Side-chain changes in a minibinder against an ABC-three component protein

The starting design was a helical minibinder of 88 residues. It lay with its third and fourth helices against an ABC-three component systems C-terminal domain-containing protein from Enterobacteriaceae, of which the sequence below may be one domain.

Target: MVGVTQRSGNYSRNVQVVVDSNSVDIIKSPSIFMDLVGILVDSNVIDPRTNNDYEPYDIENKIDFNDVIKHRERIEGFYLYSSMIDKAYETLNESMPTAKETALKSINSRYLDCQGDLLLKHREAYKSCKDAQERNNLKIQLVREFADWIIDSVIEHIIKKCLNSLMAMNYTSEEIECHASFIVYHAFVECKILEKPI

Starting binder: GARAAVREAAREAGLELTPTIFERLVEAYRILRETGDLTDEAVSAQRAIVARDVQDGLTRRRIGRALGRLRIALLARQVRIARGEPPD

Predicted complex (target, then binder):
Amino acid sequence: MVGVTQRSGNYSRNVQVVVDSNSVDIIKSPSIFMDLVGILVDSNVIDPRTNNDYEPYDIENKIDFNDVIKHRERIEGFYLYSSMIDKAYETLNESMPTAKETALKSINSRYLDCQGDLLLKHREAYKSCKDAQERNNLKIQLVREFADWIIDSVIEHIIKKCLNSLMAMNYTSEEIECHASFIVYHAFVECKILEKPI
Amino acid sequence: GARAAVREAAREAGLELTPTIFERLVEAYRILRETGDLTDEAVSAQRAIVARDVQDGLTRRRIGRALGRLRIALLARQVRIARGEPPD
Repeated sequence: MVGVTQRSGNYSRNVQVVVDSNSVDIIKSPSIFMDLVGILVDSNVIDPRTNNDYEPYDIENKIDFNDVIKHRERIEGFYLYSSMIDKAYETLNESMPTAKETALKSINSRYLDCQGDLLLKHREAYKSCKDAQERNNLKIQLVREFADWIIDSVIEHIIKKCLNSLMAMNYTSEEIECHASFIVYHAFVECKILEKPI
Repeated sequence: GARAAVREAAREAGLELTPTIFERLVEAYRILRETGDLTDEAVSAQRAIVARDVQDGLTRRRIGRALGRLRIALLARQVRIARGEPPD
């Protein structure tokens, strides 16, 4: 009985997909990011409170350090939404106690994938590094050069995670795309993507 | 209770509650609570039942949003029970 049905006597569409390996119907996965987007969309309130957790200078320093250009103004404007993201994570943690940690780990993991891909494309320079300090300097140089591409890739990753959930059918593409960007900007300020200033 | 949870979820989702949709959502909430099955598939199945004769695409989406909010509330309830806290 366990592992065959969600409750005895009833099969979902997922059981049919598992049984029929030739089916084009693919089981959609739950997504923490889709749940987070749903909470943000449903809040439907912009709270323009001053966010004392993040000083504008600290945000500007991170943007400058990573040489962010394309996303600069959008990140600078993001602080108006910072408390909304924090509240959404608090709500989500009530239902899934490690949800915020898992979400931020997933975002960081995608960043590390991007970072690794950059180093791999520059393997000659990487292999020429004499020690860990030189490898770190090369990493920072590449991250600065490709910062906006990294941000785009992480946003795209979040969007793909949302779209892989059946719950995505209840939201517009614009709602998903907009809030995915805010989730990533929040992660940037939380130092989960790009490099932390020294 | 179930009725209060449904009213709150509908309010958050911007869903206008007719008596028919209200009663269907209350039943969906009770089923999800009793079974404990809060997967996307279980919630989507309840969406199909609640919205079975609703033609308006916006209303269908708002029903889905309300059920998503009910699932999140039920997950939080499960966590409270697991911690030995009052479920409501």

On binder helix 3, Asp40, Glu41, Val43 and Arg47 met the target stretch from Ser165 to Asn170. Helix 4 ran from target Asn170, Tyr171 and Glu175, past Asp35 and Ile39, to Glu94, Ser95 and Pro97.

All structures and binding outcomes here were computed, and none was measured. Each step mutated the template, meaning the best design so far, and was compared with it. Mutations always refer to the binder.

Step 1. The mutation p.Thr35Ser changed a helix 2 residue that had no lasting contact with the target. Predicted affinity was essentially unchanged. Serine made no regular contact either, so the lost methyl group probably mattered little.

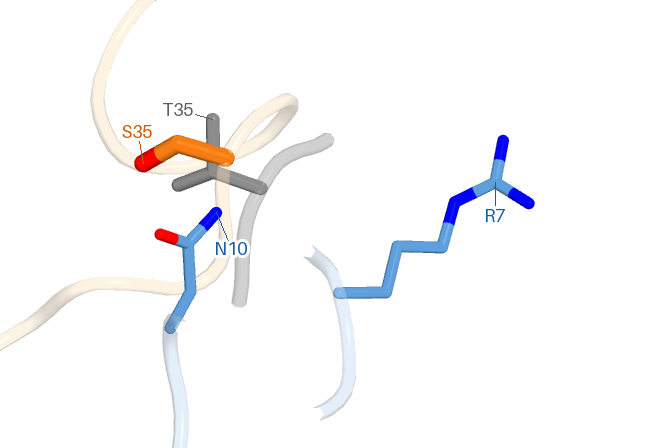
Close-up of p.Thr35Ser, with the old side chain in gray, the new one in orange, and target Arg7 and Asn10 in blue. In every panel, a dashed line is a polar contact in that particular model; the text counts only contacts that most of the models share.

Step 2. In helix 4, p.Arg65Lys replaced an arginine that hydrogen-bonded to the backbone of target Asn170, lay against Tyr171 and formed a salt bridge with Glu175. The variant ranked far lower. It could not be placed reliably on the target. Lysine keeps the charge, which suggests that the site depended on the reach and multiple hydrogen-bond donors of arginine's guanidinium group.

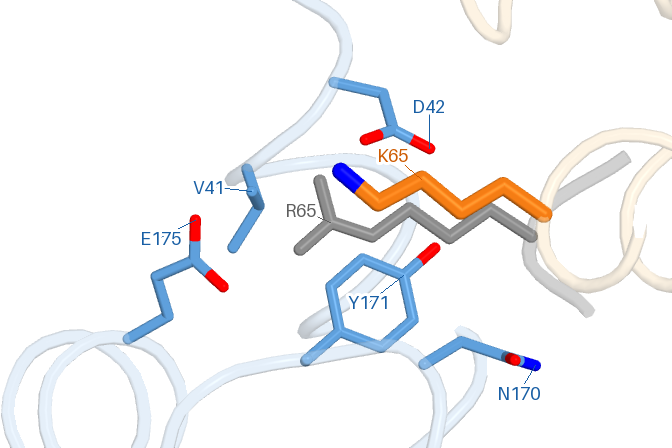
The p.Arg65Lys site with target Val41, Asp42, Asn170, Tyr171 and Glu175.

Step 3. Binder Arg83 only grazed target Pro97 before p.Arg83Trp made it aromatic. The modelled interface deteriorated, and the binder's position became uncertain. So faint an original contact does not explain the loss.

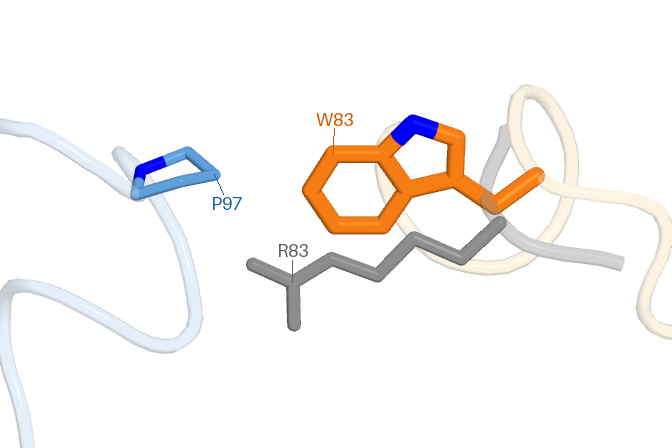
The p.Arg83Trp site with target Pro97.

Step 4. The mutation p.Arg61Gln removed the charge from a helix 4 residue resting on target Asn170. The design ranked about level with the template. Glutamine kept that contact, so a positive charge appeared unnecessary here.

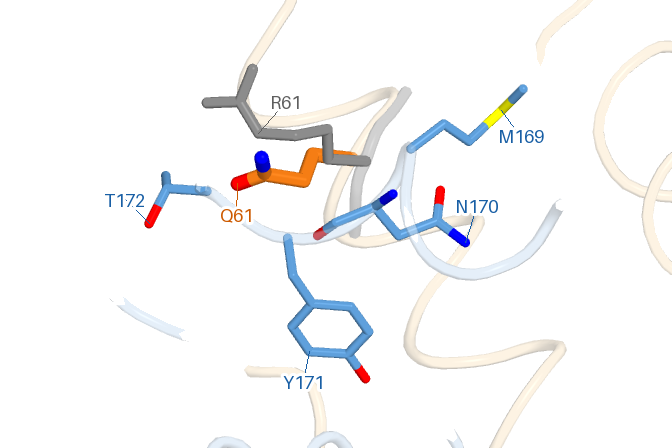
The p.Arg61Gln site with target Met169, Asn170, Tyr171 and Thr172.

Step 5. Three mutations came together: p.Asp37Arg, p.Asp40Leu and p.Arg71Pro. Binder Asp37, in a loop, had no persistent partner, Asp40 hydrogen-bonded to target Ser165 and touched Leu166, and binder Arg71 paired with target Asp35. Predicted affinity was far lower, and no dependable arrangement emerged. Leucine cannot make the side-chain hydrogen bond, while proline removes the salt bridge and tends to break helices, but the blame could not be assigned to any one mutation.

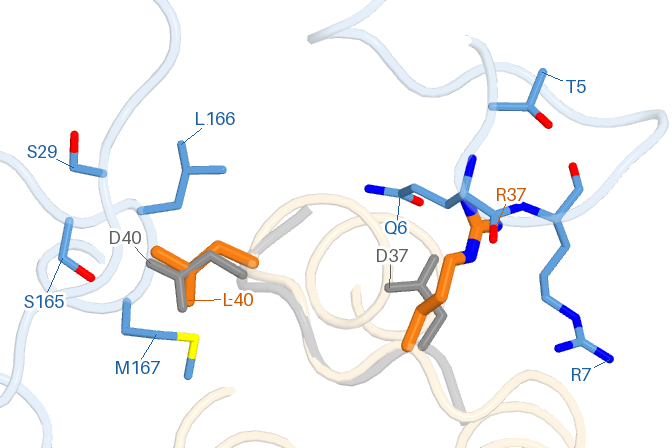
The mutations p.Asp40Leu and p.Asp37Arg, overlaid on the template's pose, with target Thr5, Gln6, Arg7, Ser29, Ser165, Leu166 and Met167.

Step 6. With p.Ala76Asn, an amide replaced a helix 4 methyl group that sat against target Glu94 and Ser95. This was predicted to diminish binding greatly. The model found no convincing placement, perhaps because a larger, polar side chain did not fit where the two helices met.

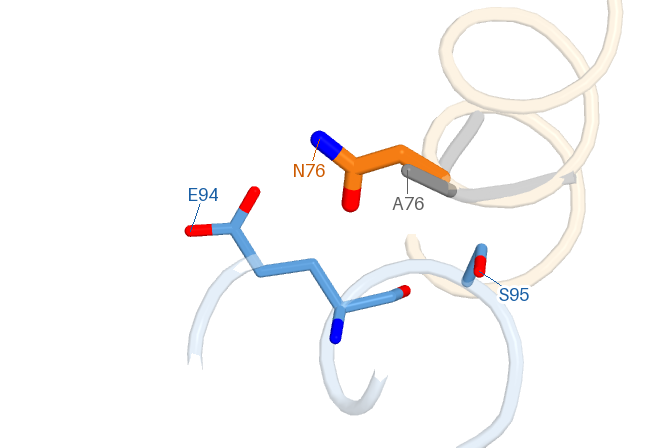
The mutation p.Ala76Asn, overlaid on the template's pose, with target Glu94 and Ser95.

Step 7. The mutation p.Arg61Thr shortened the side chain lying on target Asn170. The variant was far inferior by the score and had no well-defined binding mode. Threonine is branched and probably lacked the flexible reach shared by arginine and glutamine.

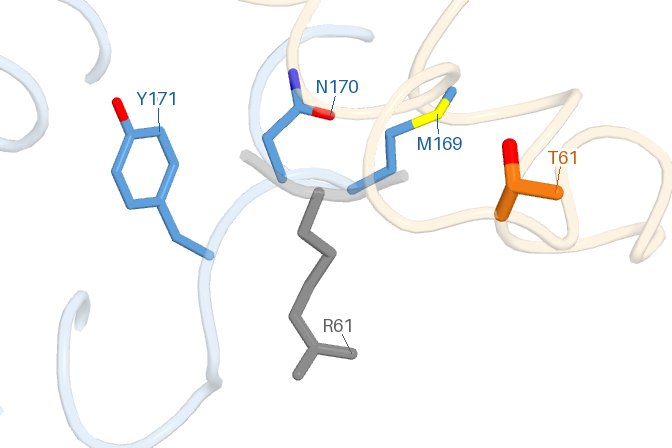
The mutation p.Arg61Thr, overlaid on the template's pose, with target Met169, Asn170 and Tyr171.

Step 8. In helix 1, p.Glu12Arg reversed the charge of a residue that just brushed target Asp42. The design ranked higher and became the template. Arginine's contact was equally marginal, so the gain may have come from removing repulsion between two acids.

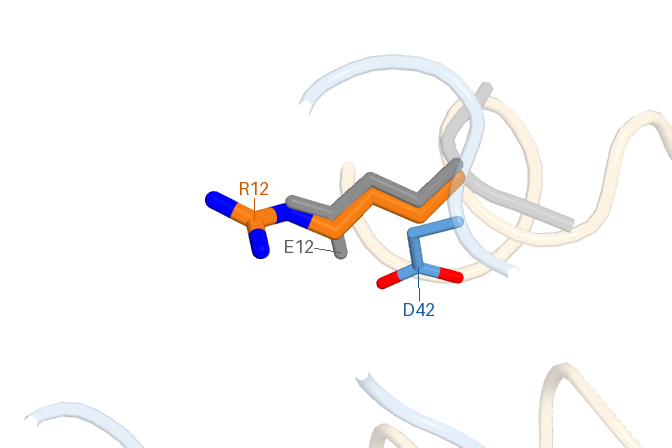
The p.Glu12Arg site with target Asp42.

Step 9. The mutation p.Ser44Met lengthened a helix 3 residue that scarcely reached target Leu166 and Met169. The modelled interface improved greatly, and the mutation was carried forward. Methionine lay against target Met167, Met169 and Asn170, the binder shifted, and its Arg47 lost contact with target Met169. A flexible, nonpolar chain probably covered this methionine-rich patch as serine could not.

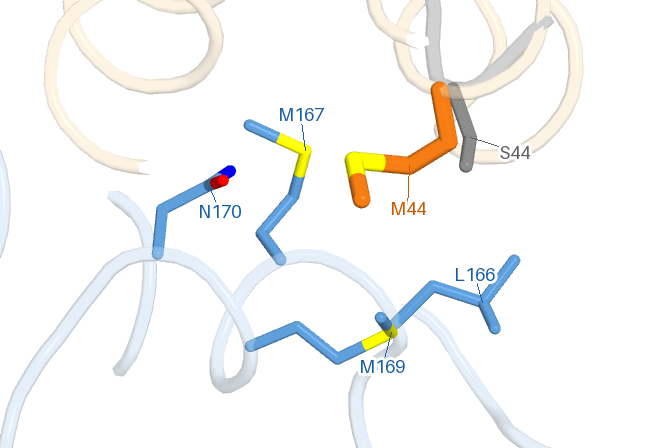
The p.Ser44Met site, with the previous binder overlaid on the new pose, and target Leu166, Met167, Met169 and Asn170.

Step 10. Next, p.Arg83Met replaced the arginine at the fringe of target Pro97. Predicted affinity was much lower. The binder adopted a different pose, with its Met83 against target Ser83, Met84 and Lys87. Since tryptophan also fared poorly, a hydrophobic residue here may disfavor the original placement.

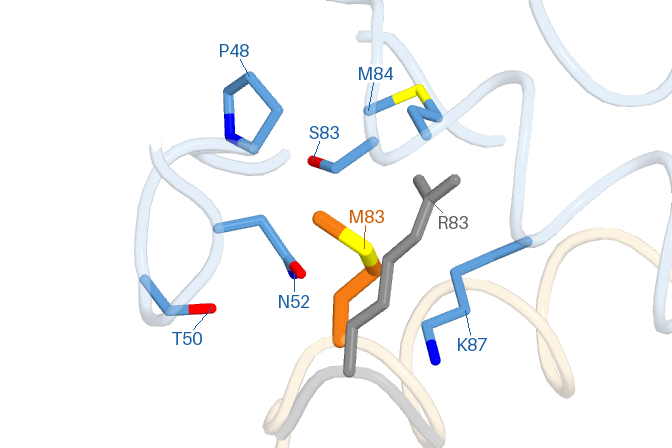
The p.Arg83Met site, with the previous binder overlaid on the new pose, and target Pro48, Thr50, Asn52, Ser83, Met84 and Lys87.

Step 11. Binder Val79 rested on target Pro97, and p.Val79His put an imidazole there. The variant ranked lower. Histidine still met the proline, and binder Met44 gained a contact with target Leu166. The contacts alone do not explain the drop, though a compact nonpolar group may suit the proline ring better.

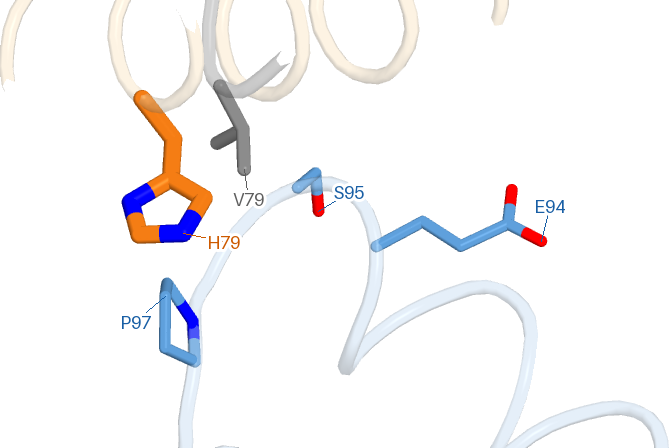
The p.Val79His site with target Glu94, Ser95 and Pro97.

Step 12. The mutation p.Ile31Lys added a charge at a helix 2 position with no stable target partner. The ranking hardly moved. Lysine found no partner either, consistent with a position outside the interface.

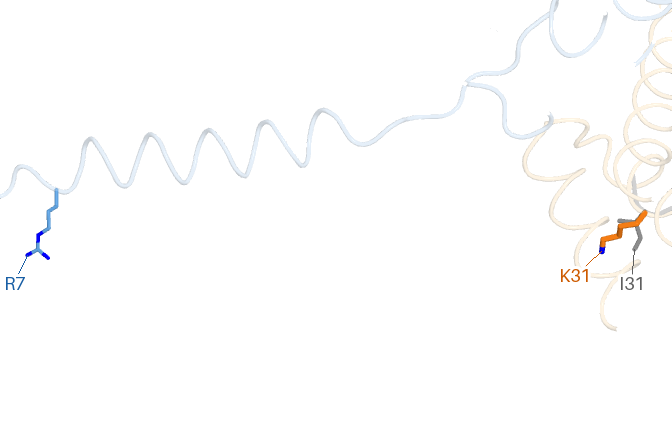
The p.Ile31Lys site with target Arg7.

Step 13. Helix 4 received p.Arg69His, p.Arg71Lys and p.Leu75Lys together. In the template, Arg69 lay against target Asp42 in a salt bridge, Arg71 paired with target Asp35, and Leu75 touched target Ser95. The combination was superior by the score and became the template. His69 stayed against target Asp42 with a hydrogen bond, and both lysines kept their predecessors' contacts. Binder Arg65 gained a salt bridge to target Asp42, while binder Asp40 lost contact with target Pro30. Reorganized pairing around Asp42 may have helped, but no mutation was tested alone.

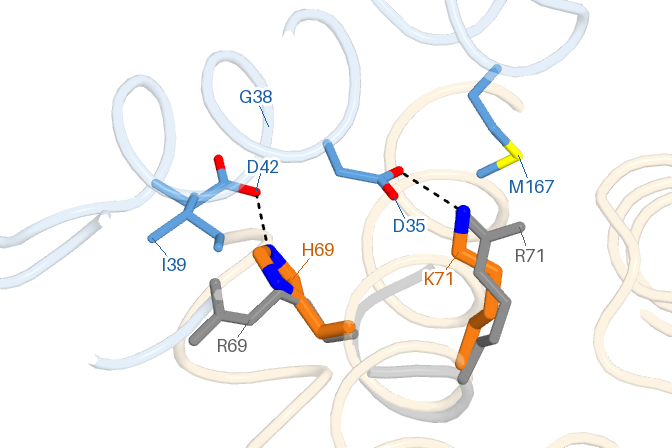
The p.Arg69His and p.Arg71Lys sites with target Asp35, Gly38, Ile39, Asp42 and Met167.

Step 14. With p.Arg61Leu, the residue against target Asn170 became nonpolar. The modelled interface deteriorated sharply, leaving no trustworthy pose. Taken with glutamine and threonine, this suggested a need for a long, unbranched side chain with a polar tip.

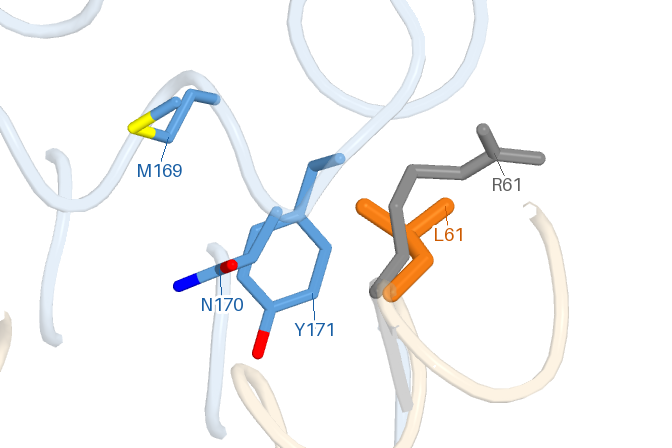
The mutation p.Arg61Leu, overlaid on the template's pose, with target Met169, Asn170 and Tyr171.

Step 15. The mutation p.Arg12Leu neutralized a residue that lightly touched target Ile39 and Asp42. Predicted affinity stayed about the same, and the template kept arginine. Leucine only skimmed Asp42, supporting the idea that losing glutamate had mattered more than gaining a positive charge.

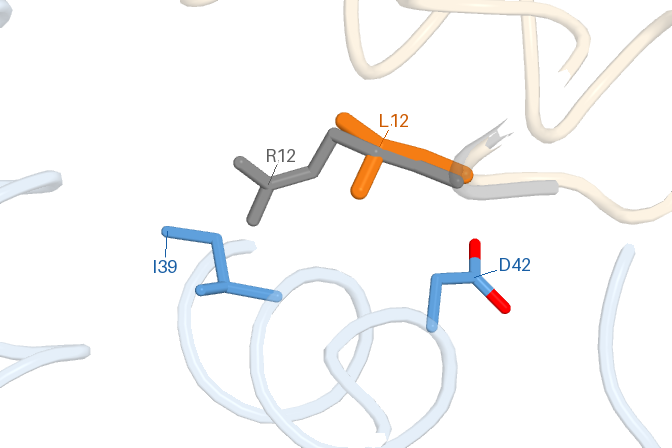
The p.Arg12Leu site with target Ile39 and Asp42.

Step 16. At the same position on the edge of target Ile39 and Asp42, p.Arg12Lys exchanged one base for another. The variant ranked alongside the template and did not replace it. Lysine made only glancing contact with Asp42, again implying that side-chain shape mattered little.

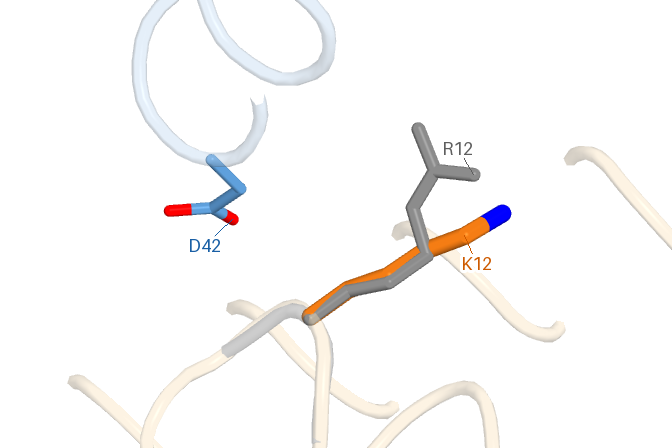
The p.Arg12Lys site, with the previous binder overlaid on the new pose, and target Asp42.

Step 17. In helix 3, p.Arg47Ser shortened a residue hydrogen-bonded to target Asn170. Little change in binding was predicted, and the template stood. Serine had no consistent contact, and binder Met44 also lost touch with Asn170, so both interactions seemed dispensable in this design.

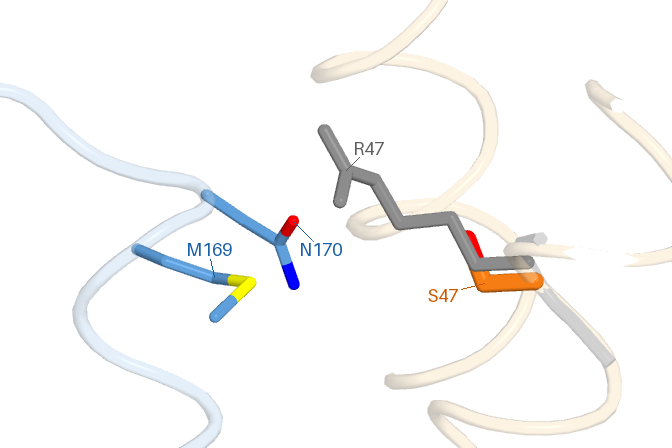
The p.Arg47Ser site with target Met169 and Asn170.

Step 18. The mutation p.Lys71Tyr replaced the lysine that formed a salt bridge with target Asp35. It was predicted to diminish binding. Tyrosine hardly reached the aspartate, although binder Asp40 regained contact with target Pro30. Loss of the charge pair, which both arginine and lysine had supplied, was the likely cause.

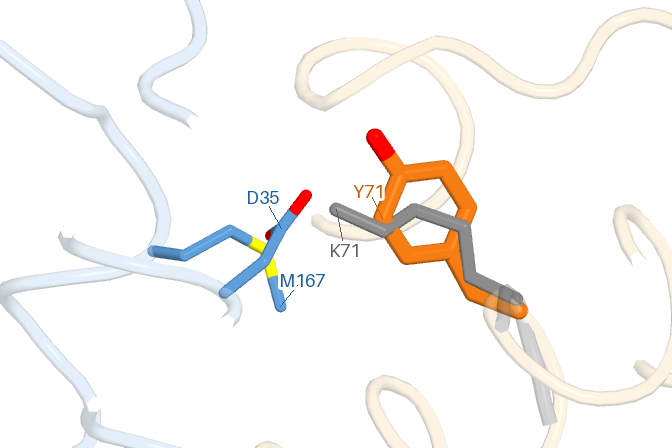
The p.Lys71Tyr site with target Asp35 and Met167.

The best design was the template from step 13, carrying p.Glu12Arg, p.Ser44Met, p.Arg69His, p.Arg71Lys and p.Leu75Lys. It ranked far higher than the start, and its interface was predicted with confidence.

Final binder: GARAAVREAARRAGLELTPTIFERLVEAYRILRETGDLTDEAVMAQRAIVARDVQDGLTRRRIGRALGHLKIALKARQVRIARGEPPD

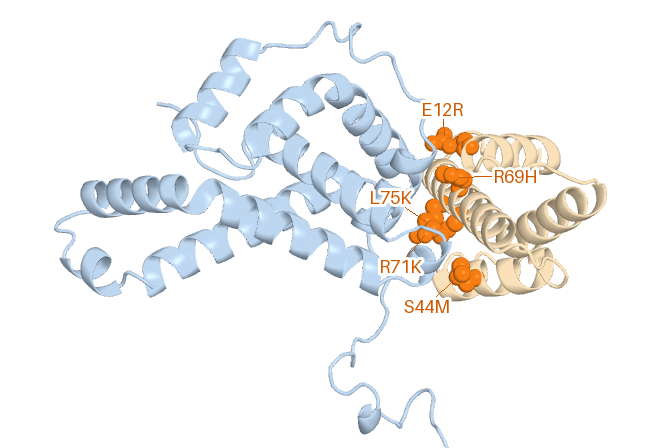
The whole final complex, with the target in pale blue, the binder in pale orange, and side chains that differ from the start as orange spheres.

Against this target, the predictions favored an interface carried by binder helices 3 and 4. They preferred methionine at position 44 against target Met167 and Met169, and arginine at 65 to engage target Asp42, Asn170, Tyr171 and Glu175. They also favored a long polar side chain at 61, a positive one at 71 opposite target Asp35, and compact nonpolar residues at 76 and 79. Binder His69 and Lys75 were supported only as part of a combination, while positions 31, 35 and 47 tolerated the substitutions tried.

The predictions argued against glutamate at binder position 12, threonine or leucine at 61, lysine at 65, tyrosine at 71, larger polar residues at 76 and 79, and hydrophobic replacements for Arg83.